Point mutants of a minibinder against a DUF4830 domain-containing protein

The target was a DUF4830 domain-containing protein from Bacillaceae.

Target sequence: MPKYIVLIFTFIIIVTGCRETEIQLSENAKIAKDYLVQNEYEVISYQGESDLEITKTELRTMPIQQLWSVQRIEPDEYLNKKIDAILFTIKNHPLDDVFNRGETSVTVWLLDGEVIGGLSSPISKSNDIVGAPYSLNGKTSEEIKGDYSTWLKEWTDKYGD

Starting binder sequence: DSKLVKDFIFMMRQRYAYYRLHLGMSKEEARKKIIKILDVAAETYPEIKENYDKVKKKIFEGQ

A model of the two together, with the target as the first chain:
């Protein structure tokens, strides 16, 4: 077989593979990536997808309280709905240098194709304590909600039944 | 012990770290803020109240 025929076949496979890779990104992942780029973050890599569905009862659990402590929205209209969670590594984020890694881990939350919030965390080496979650744009719960103990009291009064 | 108590201890250790690392609080300031949160939790969750001293000790162990 002439080497020319082998090269043509290899080139076609490479082009097809690239298109399949782009097609494999879900619509939600594309929306989340576009959102991050629009907000001037540099998207380094896609890390995967998951989802969460939160019941009213789960609002009393402490992991859920921490997640919502950094959201600007209230959970009430999102209960029992499938929130899609899209994970990326990004740059140009306030948390890039907390552990001198130059990058930040983010999770973008979507409901019905709309970005509603999310999380960020500094990337650490093993054994580092990363702290509590931050908002998608790197704000602490104190920056968004004020004193955490005061906010927690209000949260438990509202959702504790 | 229970999942609720274990989760609370874990999250308070993480919050202590973020007060220290991100907010630049002294050990004394961060400890006071965590204790205020613990007191609110003890008012809400009987398991935290019943194990208050153990929970407080475990939150600050090695801190």
């Amino acid at each position: 077989m002439p080497k020319y025929i082998v090269l043509i076949f290899t080139f076609i496979i490479i082009v097809t593979g690239c298109r399949e890779t782009e097609i494999q990104l879900s619509e939600n992942a594309k929306i989340a990536k576009d959102y991050l780029v629009q907000n001037e973050y540099e998207v380094i890599s896609y890390q995967g997808e998951s989802d969460l569905e939160i019941t009213k009862t789960e609002l009393r659990t402490m992991p859920i309280q921490q997640l919502w402590s950094v959201q600007r929205i209230e959970p009430d209209e999102y209960l029992n709905k499938k929130i899609d969670a899209i994970l990326f590594t990004i740059k140009n984020h306030p948390l890039d240098d907390v552990f001198n890694r130059g990058e930040t881990s983010v999770t973008v939350w979507l409901l019905d194709g709309e970005v509603i919030g999310g999380l960020s965390s500094p990337i650490s080496k093993s054994n580092d304590i990363v702290g509590a979650p931050y908002s998608l744009n790197g704000k602490t719960s104190e920056e968004i909600k004020g004193d955490y103990s005061t906010w927690l009291k209000e949260w438990t009064d509202k959702y504790g039944d | 012990d229970s999942k609720l108590v274990k989760d609370f201890i874990f999250m308070m250790r993480q919050r202590y770290a973020y007060y220290r690392l991100h907010l630049g609080m002294s050990k004394e300031e961060a400890r006071k803020k965590i204790i205020k949160i613990l007191d609110v939790a003890a008012e809400t969750y009987p398991e935290i109240k019943e194990n208050y001293d153990k929970v407080k000790k475990k939150i600050f162990e090695g801190q």

All structures and binding outcomes below were computed, and none was measured.

1. The binder carrying R15E/V40L was predicted to bind far more weakly than the starting design, which remained the baseline. In binder helix 1, R15 had formed a salt bridge with target E142, hydrogen-bonded to Q66 and S141, and rested against Y148. In helix 2, V40 had contacted target L152 and K153. The mutant could not be placed reliably on the target. A glutamate facing E142 would plausibly turn attraction into repulsion, although the two mutations were not separated.

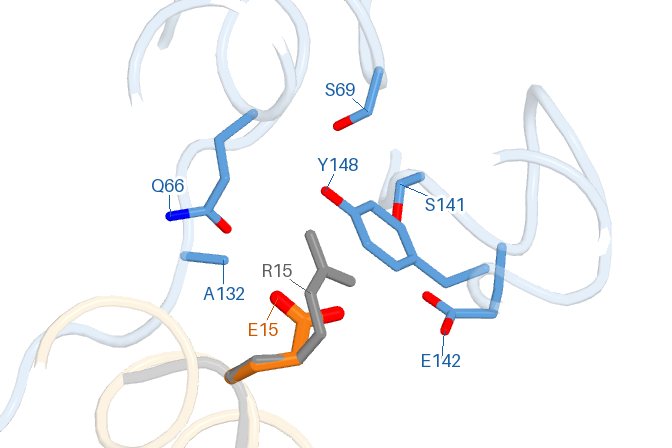
R15E, laid onto the earlier design's pose, near target Q66, S141, E142 and Y148, with the old side chain gray, the new one orange and target residues blue. In every panel, a dashed line is a polar contact in that particular model; some don't hold up in repeat predictions, and the text doesn't count them.

2. With Q14G, predicted affinity improved greatly. Q14, in binder helix 1, had lain against target G131, whereas glycine only grazed G131 and A132. Glycine usually destabilizes a helix, so the gain suggested that the glutamine had crowded this target loop and that removing it let the helix settle more comfortably. Q14G entered the baseline.

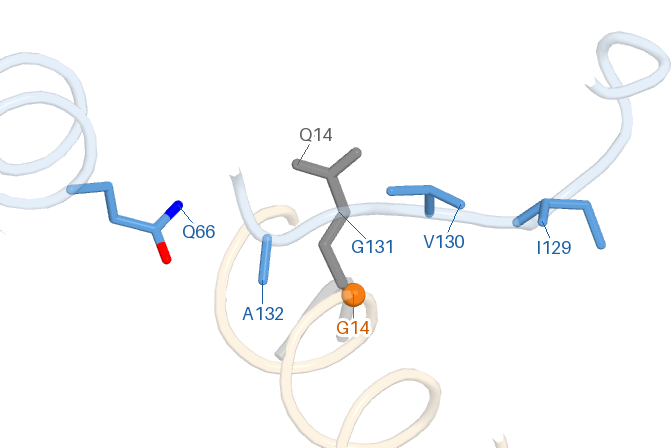
Q14G beside target V130, G131 and A132.

3. Judged against the new baseline, G14S conferred greatly diminished predicted binding. Serine restored the direct contact with target G131 that glutamine had made. As both residues fared much worse than glycine, the loop appeared to leave too little room for even a small side chain. G14 was retained.

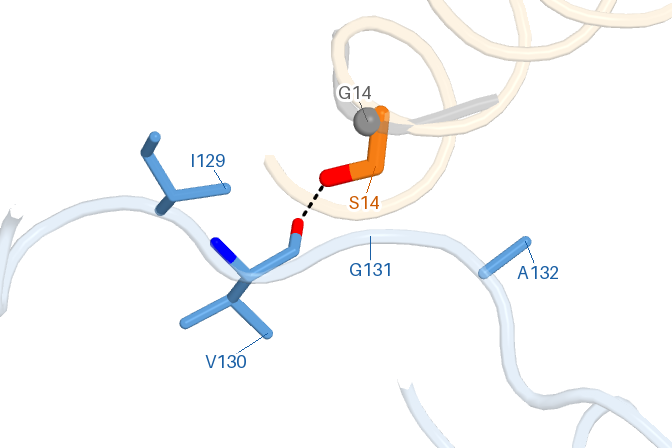
G14S beside target V130, G131 and A132.

4. M11E/L23I was modelled as a far looser binder than the baseline and was not kept. In helix 1, M11 had nestled against target M62, P63 and Q66. Glutamate preserved these contacts and added a hydrogen bond to Q66. Binder L23 had touched target E142, but isoleucine made no stable contact, and binder I48 lost target M62. Placing a charge against the nonpolar M62 and P63 may have cost more than the hydrogen bond returned, though L23I could also have contributed.

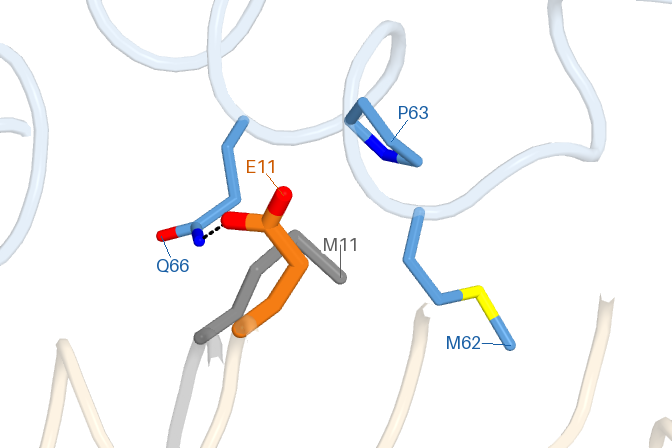
M11E with target M62, P63 and Q66.

5. With I37L, the binder was expected to engage the target much less readily, and the baseline stood. Both isomers reached from helix 2 to target Y148 and S149, so the local contacts did not explain the loss. Elsewhere, binder L4 and I48 came away from target M62. The different branching of leucine may have shifted how the binder sat.

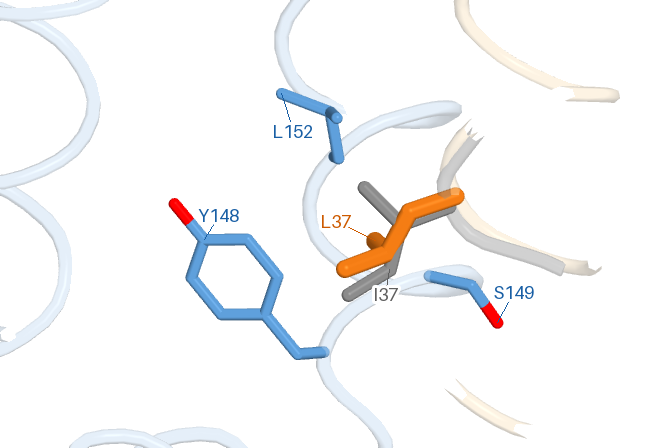
I37L with target Y148, S149 and L152.

6. The mutant carrying L4F/E43P fell far short of the baseline in predicted binding and was dropped. Near the start of helix 1, phenylalanine contacted target M62 as leucine had. In helix 2, E43 had brushed target K153, while proline made no lasting contact. Binder I48 also lost target M62. Proline lacks the backbone NH needed for helical hydrogen bonding and may have distorted helix 2, but its effect was not isolated.

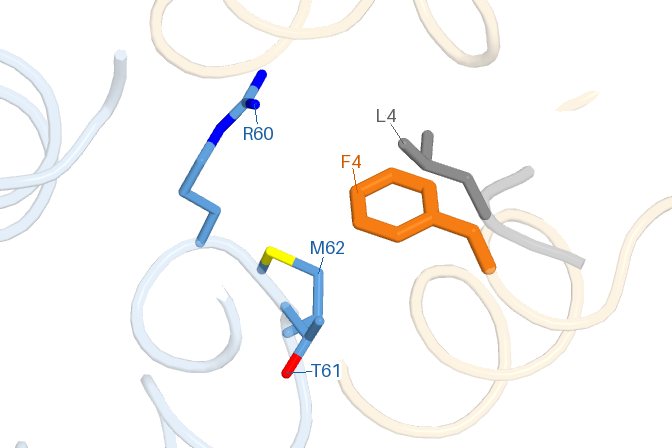
L4F with target R60, T61 and M62.

7. For R15F/L23K, computed affinity worsened sharply, leaving the baseline unchanged. No dependable binding arrangement emerged for this pair of helix 1 mutations. Phenylalanine could supply neither the salt bridge from R15 to target E142 nor its hydrogen bonds to Q66 and S141. Lysine at binder position 23, where leucine had touched E142, offered a positive charge nearby but did not rescue the mutant.

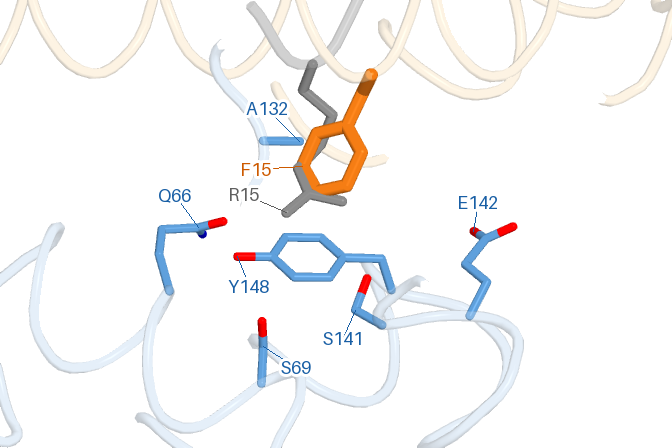
R15F with target Q66, S141, E142 and Y148.

8. Relative to the baseline, I48Y conferred diminished predicted binding and was not adopted. I48, in binder helix 3, had leaned on target M62, whereas tyrosine only skimmed R60 and T61. Binder Y45 lost its hydrogen bond to the target R60 backbone and its contact with M62, settling against R60 and Q65 instead. Binder M12 gained contact with M62 as L4 lost it. The larger ring apparently rearranged this end of the interface unfavorably.

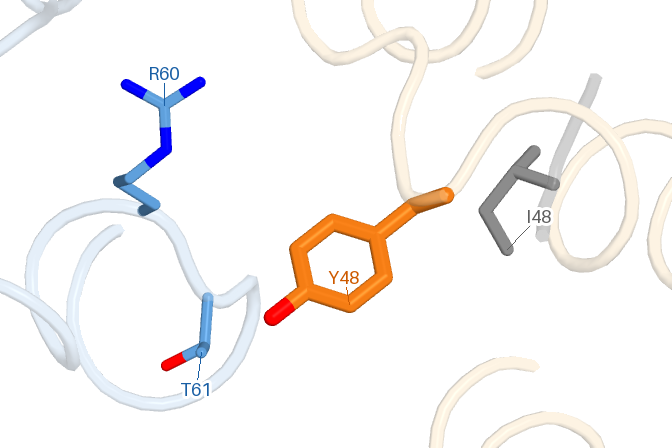
I48Y near target R60 and T61, with the old binder laid onto the new pose.

9. Y19N/T44W was predicted to be far looser than the baseline and was set aside. In helix 1, Y19 had lain against target E142 and hydrogen-bonded to it. In helix 2, T44 had contacted target T156. The mutant had no well-defined position on the target. Asparagine may have been too short to reach E142, or tryptophan too bulky beside T156, and this mutant could not distinguish the two.

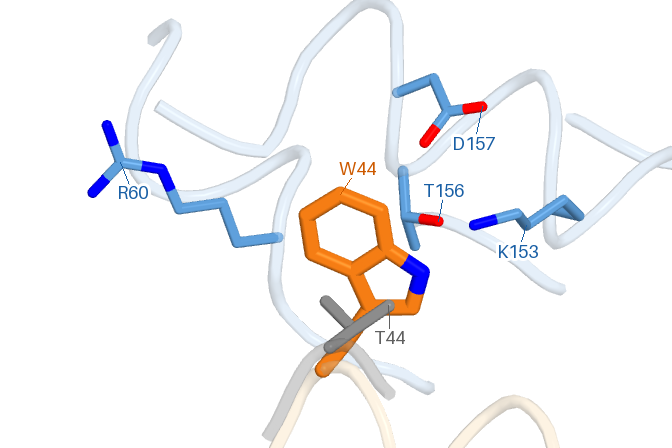
T44W with target R60, K153, T156 and D157.

10. Given Y18E/I37K, the binder was expected to bind much less readily, so neither mutation was kept. Y18, in helix 1, had covered target A132, Y134 and T140, with hydrogen bonds to T140, E142 and the S141 backbone. Binder I37 had sat against target Y148 and S149. No reliable complex was obtained. Both mutations put a charge where a largely nonpolar side chain had fitted, and either could have been responsible.

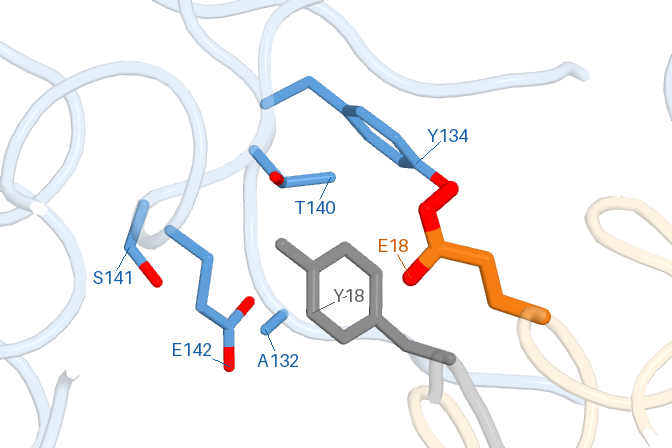
Y18E with target A132, Y134, T140, S141 and E142.

11. The binder carrying Y45E greatly underperformed the baseline in predicted binding and was discarded. From the loop after helix 2, Y45 had rested on target M62 and hydrogen-bonded to Q65 and the R60 backbone. Glutamate kept only a marginal contact with R60. Binder L4 and I48 also left M62, while binder M12 moved onto it. The site appeared to need the ring and reach of tyrosine more than a charge complementary to R60.

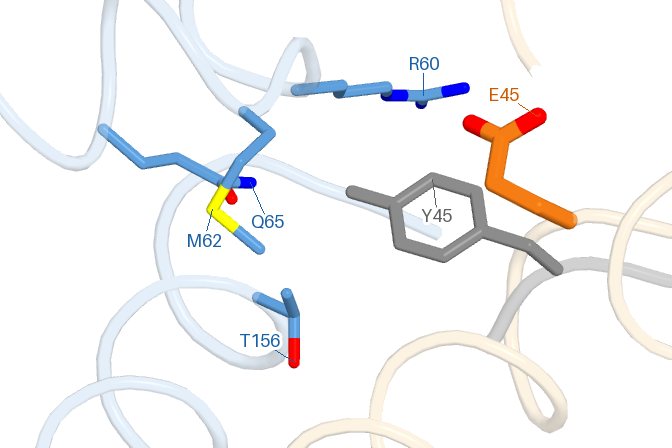
Y45E with target R60, M62 and Q65.

12. With M11H/I37D, predicted affinity worsened greatly, and the baseline was again retained. Binder M11 had contacted target M62, P63 and Q66, and binder I37 had contacted target Y148 and S149. The mutant's placement was too uncertain to assign new contacts. Making both hydrophobic positions polar probably raised the cost of shedding water at the interface, but the share of each mutation was unknown.

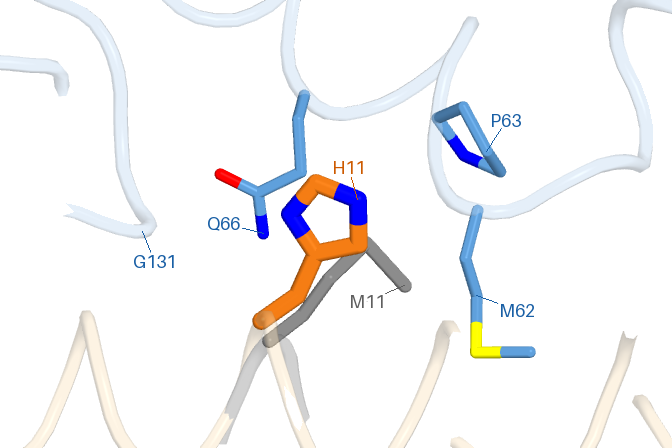
M11H with target M62, P63, Q66 and G131.

13. Compared with the baseline, R15L conferred greatly diminished predicted binding and was rejected. As with the earlier mutants at this helix 1 position, no credible binding mode was found, and here no second mutation was involved. Leucine might still have offered nonpolar surface to target Y148, but no charge for E142 and no donors for Q66 or S141. The common deficit of glutamate, phenylalanine and leucine thus appeared to be arginine's long, positively charged side chain.

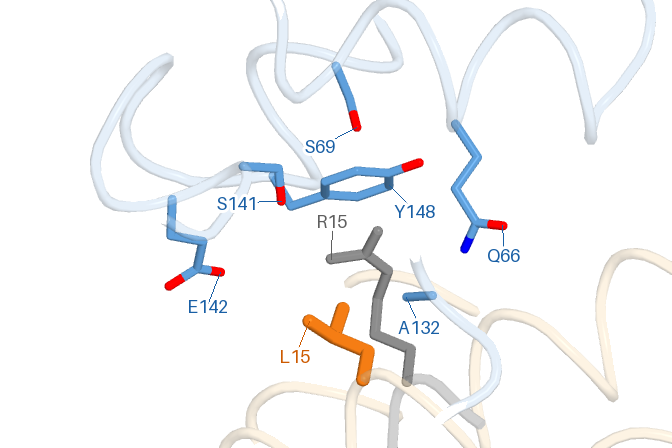
R15L with target Q66, S141, E142 and Y148.

14. I37T was modelled as looser than the baseline and was not carried forward. Threonine in helix 2 kept the contact with target Y148 but lost S149, and binder I48 lost target M62. Threonine is β-branched like isoleucine, though smaller and more polar. Its loss was milder than that of leucine, suggesting that shape mattered here as well as hydrophobicity.

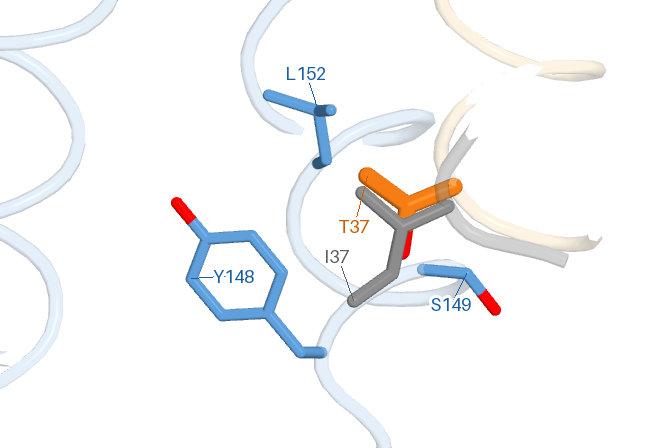
I37T with target Y148, S149 and L152.

15. With M11F, the binder was predicted to bind the target more readily. Phenylalanine in helix 1 met the same target residues as methionine: M62, P63 and Q66. Elsewhere, binder D7 gained contact with M62 as I48 lost it, and binder T44 formed a hydrogen bond to target T156. A broad, rigid ring may have covered the mostly nonpolar patch better than the flexible methionine. M11F joined Q14G in the baseline.

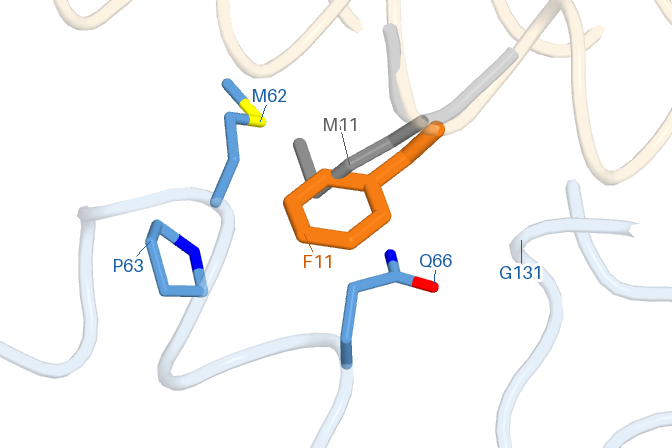
M11F with target M62, P63, Q66 and G131.

16. The F11A mutant fell far below this baseline in predicted binding. Alanine reached target M62 but no longer P63 or Q66. Binder L4 and D7 lost M62, and binder Y18 lost its hydrogen bond to target T140. New contacts from binder M12 to target M62 and from binder H22 to target F99 did not compensate. The result supported a need for nonpolar bulk at position 11, and F11 was retained.

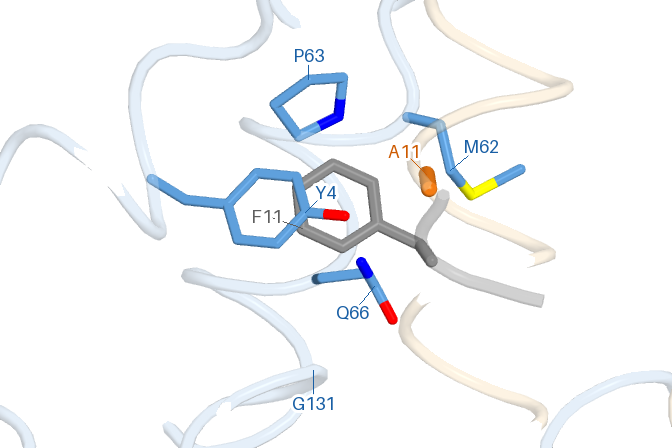
F11A with target Y4, M62, P63, Q66 and G131.

17. For L4I/Y18L, predicted affinity improved. In helix 1, isoleucine barely reached target M62, which L4 had contacted fully. Y18 had rested on target A132 and T140 and hydrogen-bonded to T140. Leucine gave up that bond but kept both contacts and added Y134. Binder F10 gained contact with target G131, while binder R15 lost its hydrogen bond to target S141. Nonpolar fit at position 18 may have mattered more than the hydroxyl, although neither mutation was tested alone. Both were kept.

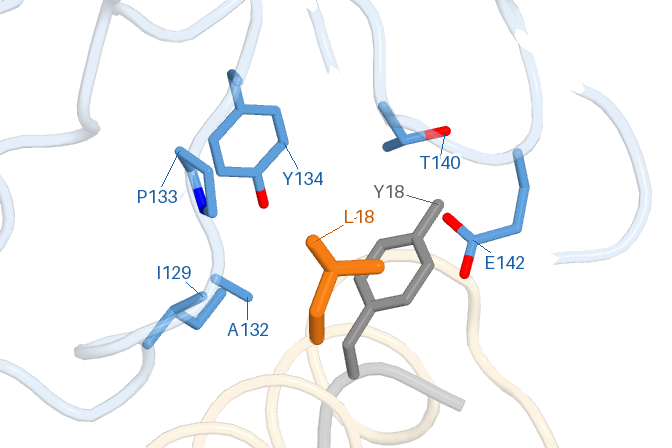
Y18L with target A132, P133, Y134, T140 and E142.

The best design overall carried L4I/M11F/Q14G/Y18L. It was predicted to bind far better than the starting design, and its interface was modelled with confidence.

Final binder sequence: DSKIVKDFIFFMRGRYALYRLHLGMSKEEARKKIIKILDVAAETYPEIKENYDKVKKKIFEGQ

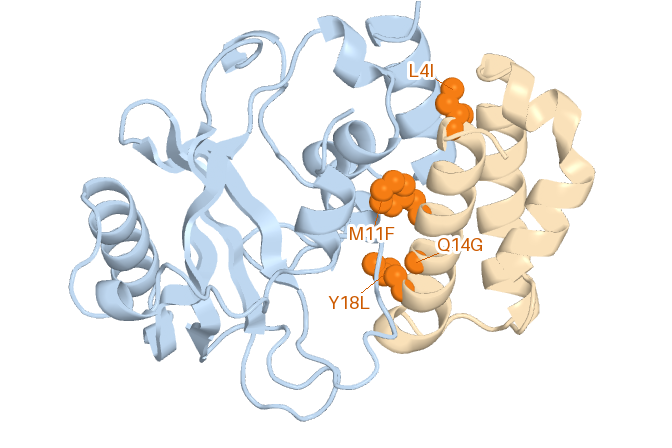
The final complex, with the target pale blue, the binder pale orange and side chains that differ from the start as orange spheres.

Taken together, the predictions favored a helix 1 fitted closely to the target. Binder position 11 did best with a large hydrophobic ring over target M62, P63 and Q66, position 14 with glycine beside target G131, and position 15 with arginine paired to target E142. Leucine at position 18 suited target A132, Y134 and T140, although its benefit was seen only together with L4I. Binder Y19 and H22 added hydrogen bonds to target E142 and Y134.

Beyond helix 1, the predictions favored isoleucine at binder position 37 against target Y148 and S149, and tyrosine at position 45 spanning target R60, M62 and Q65. Binder V40 and T44 contacted the target helix from S149 to T156, though neither was varied alone. The predictions disfavored replacing R15, I37 or Y45, adding a side chain at position 14, shrinking position 11 and placing tyrosine at position 48. On the weaker evidence of double mutants, they also disfavored charges at the hydrophobic positions 11, 18 and 37, and proline in helix 2.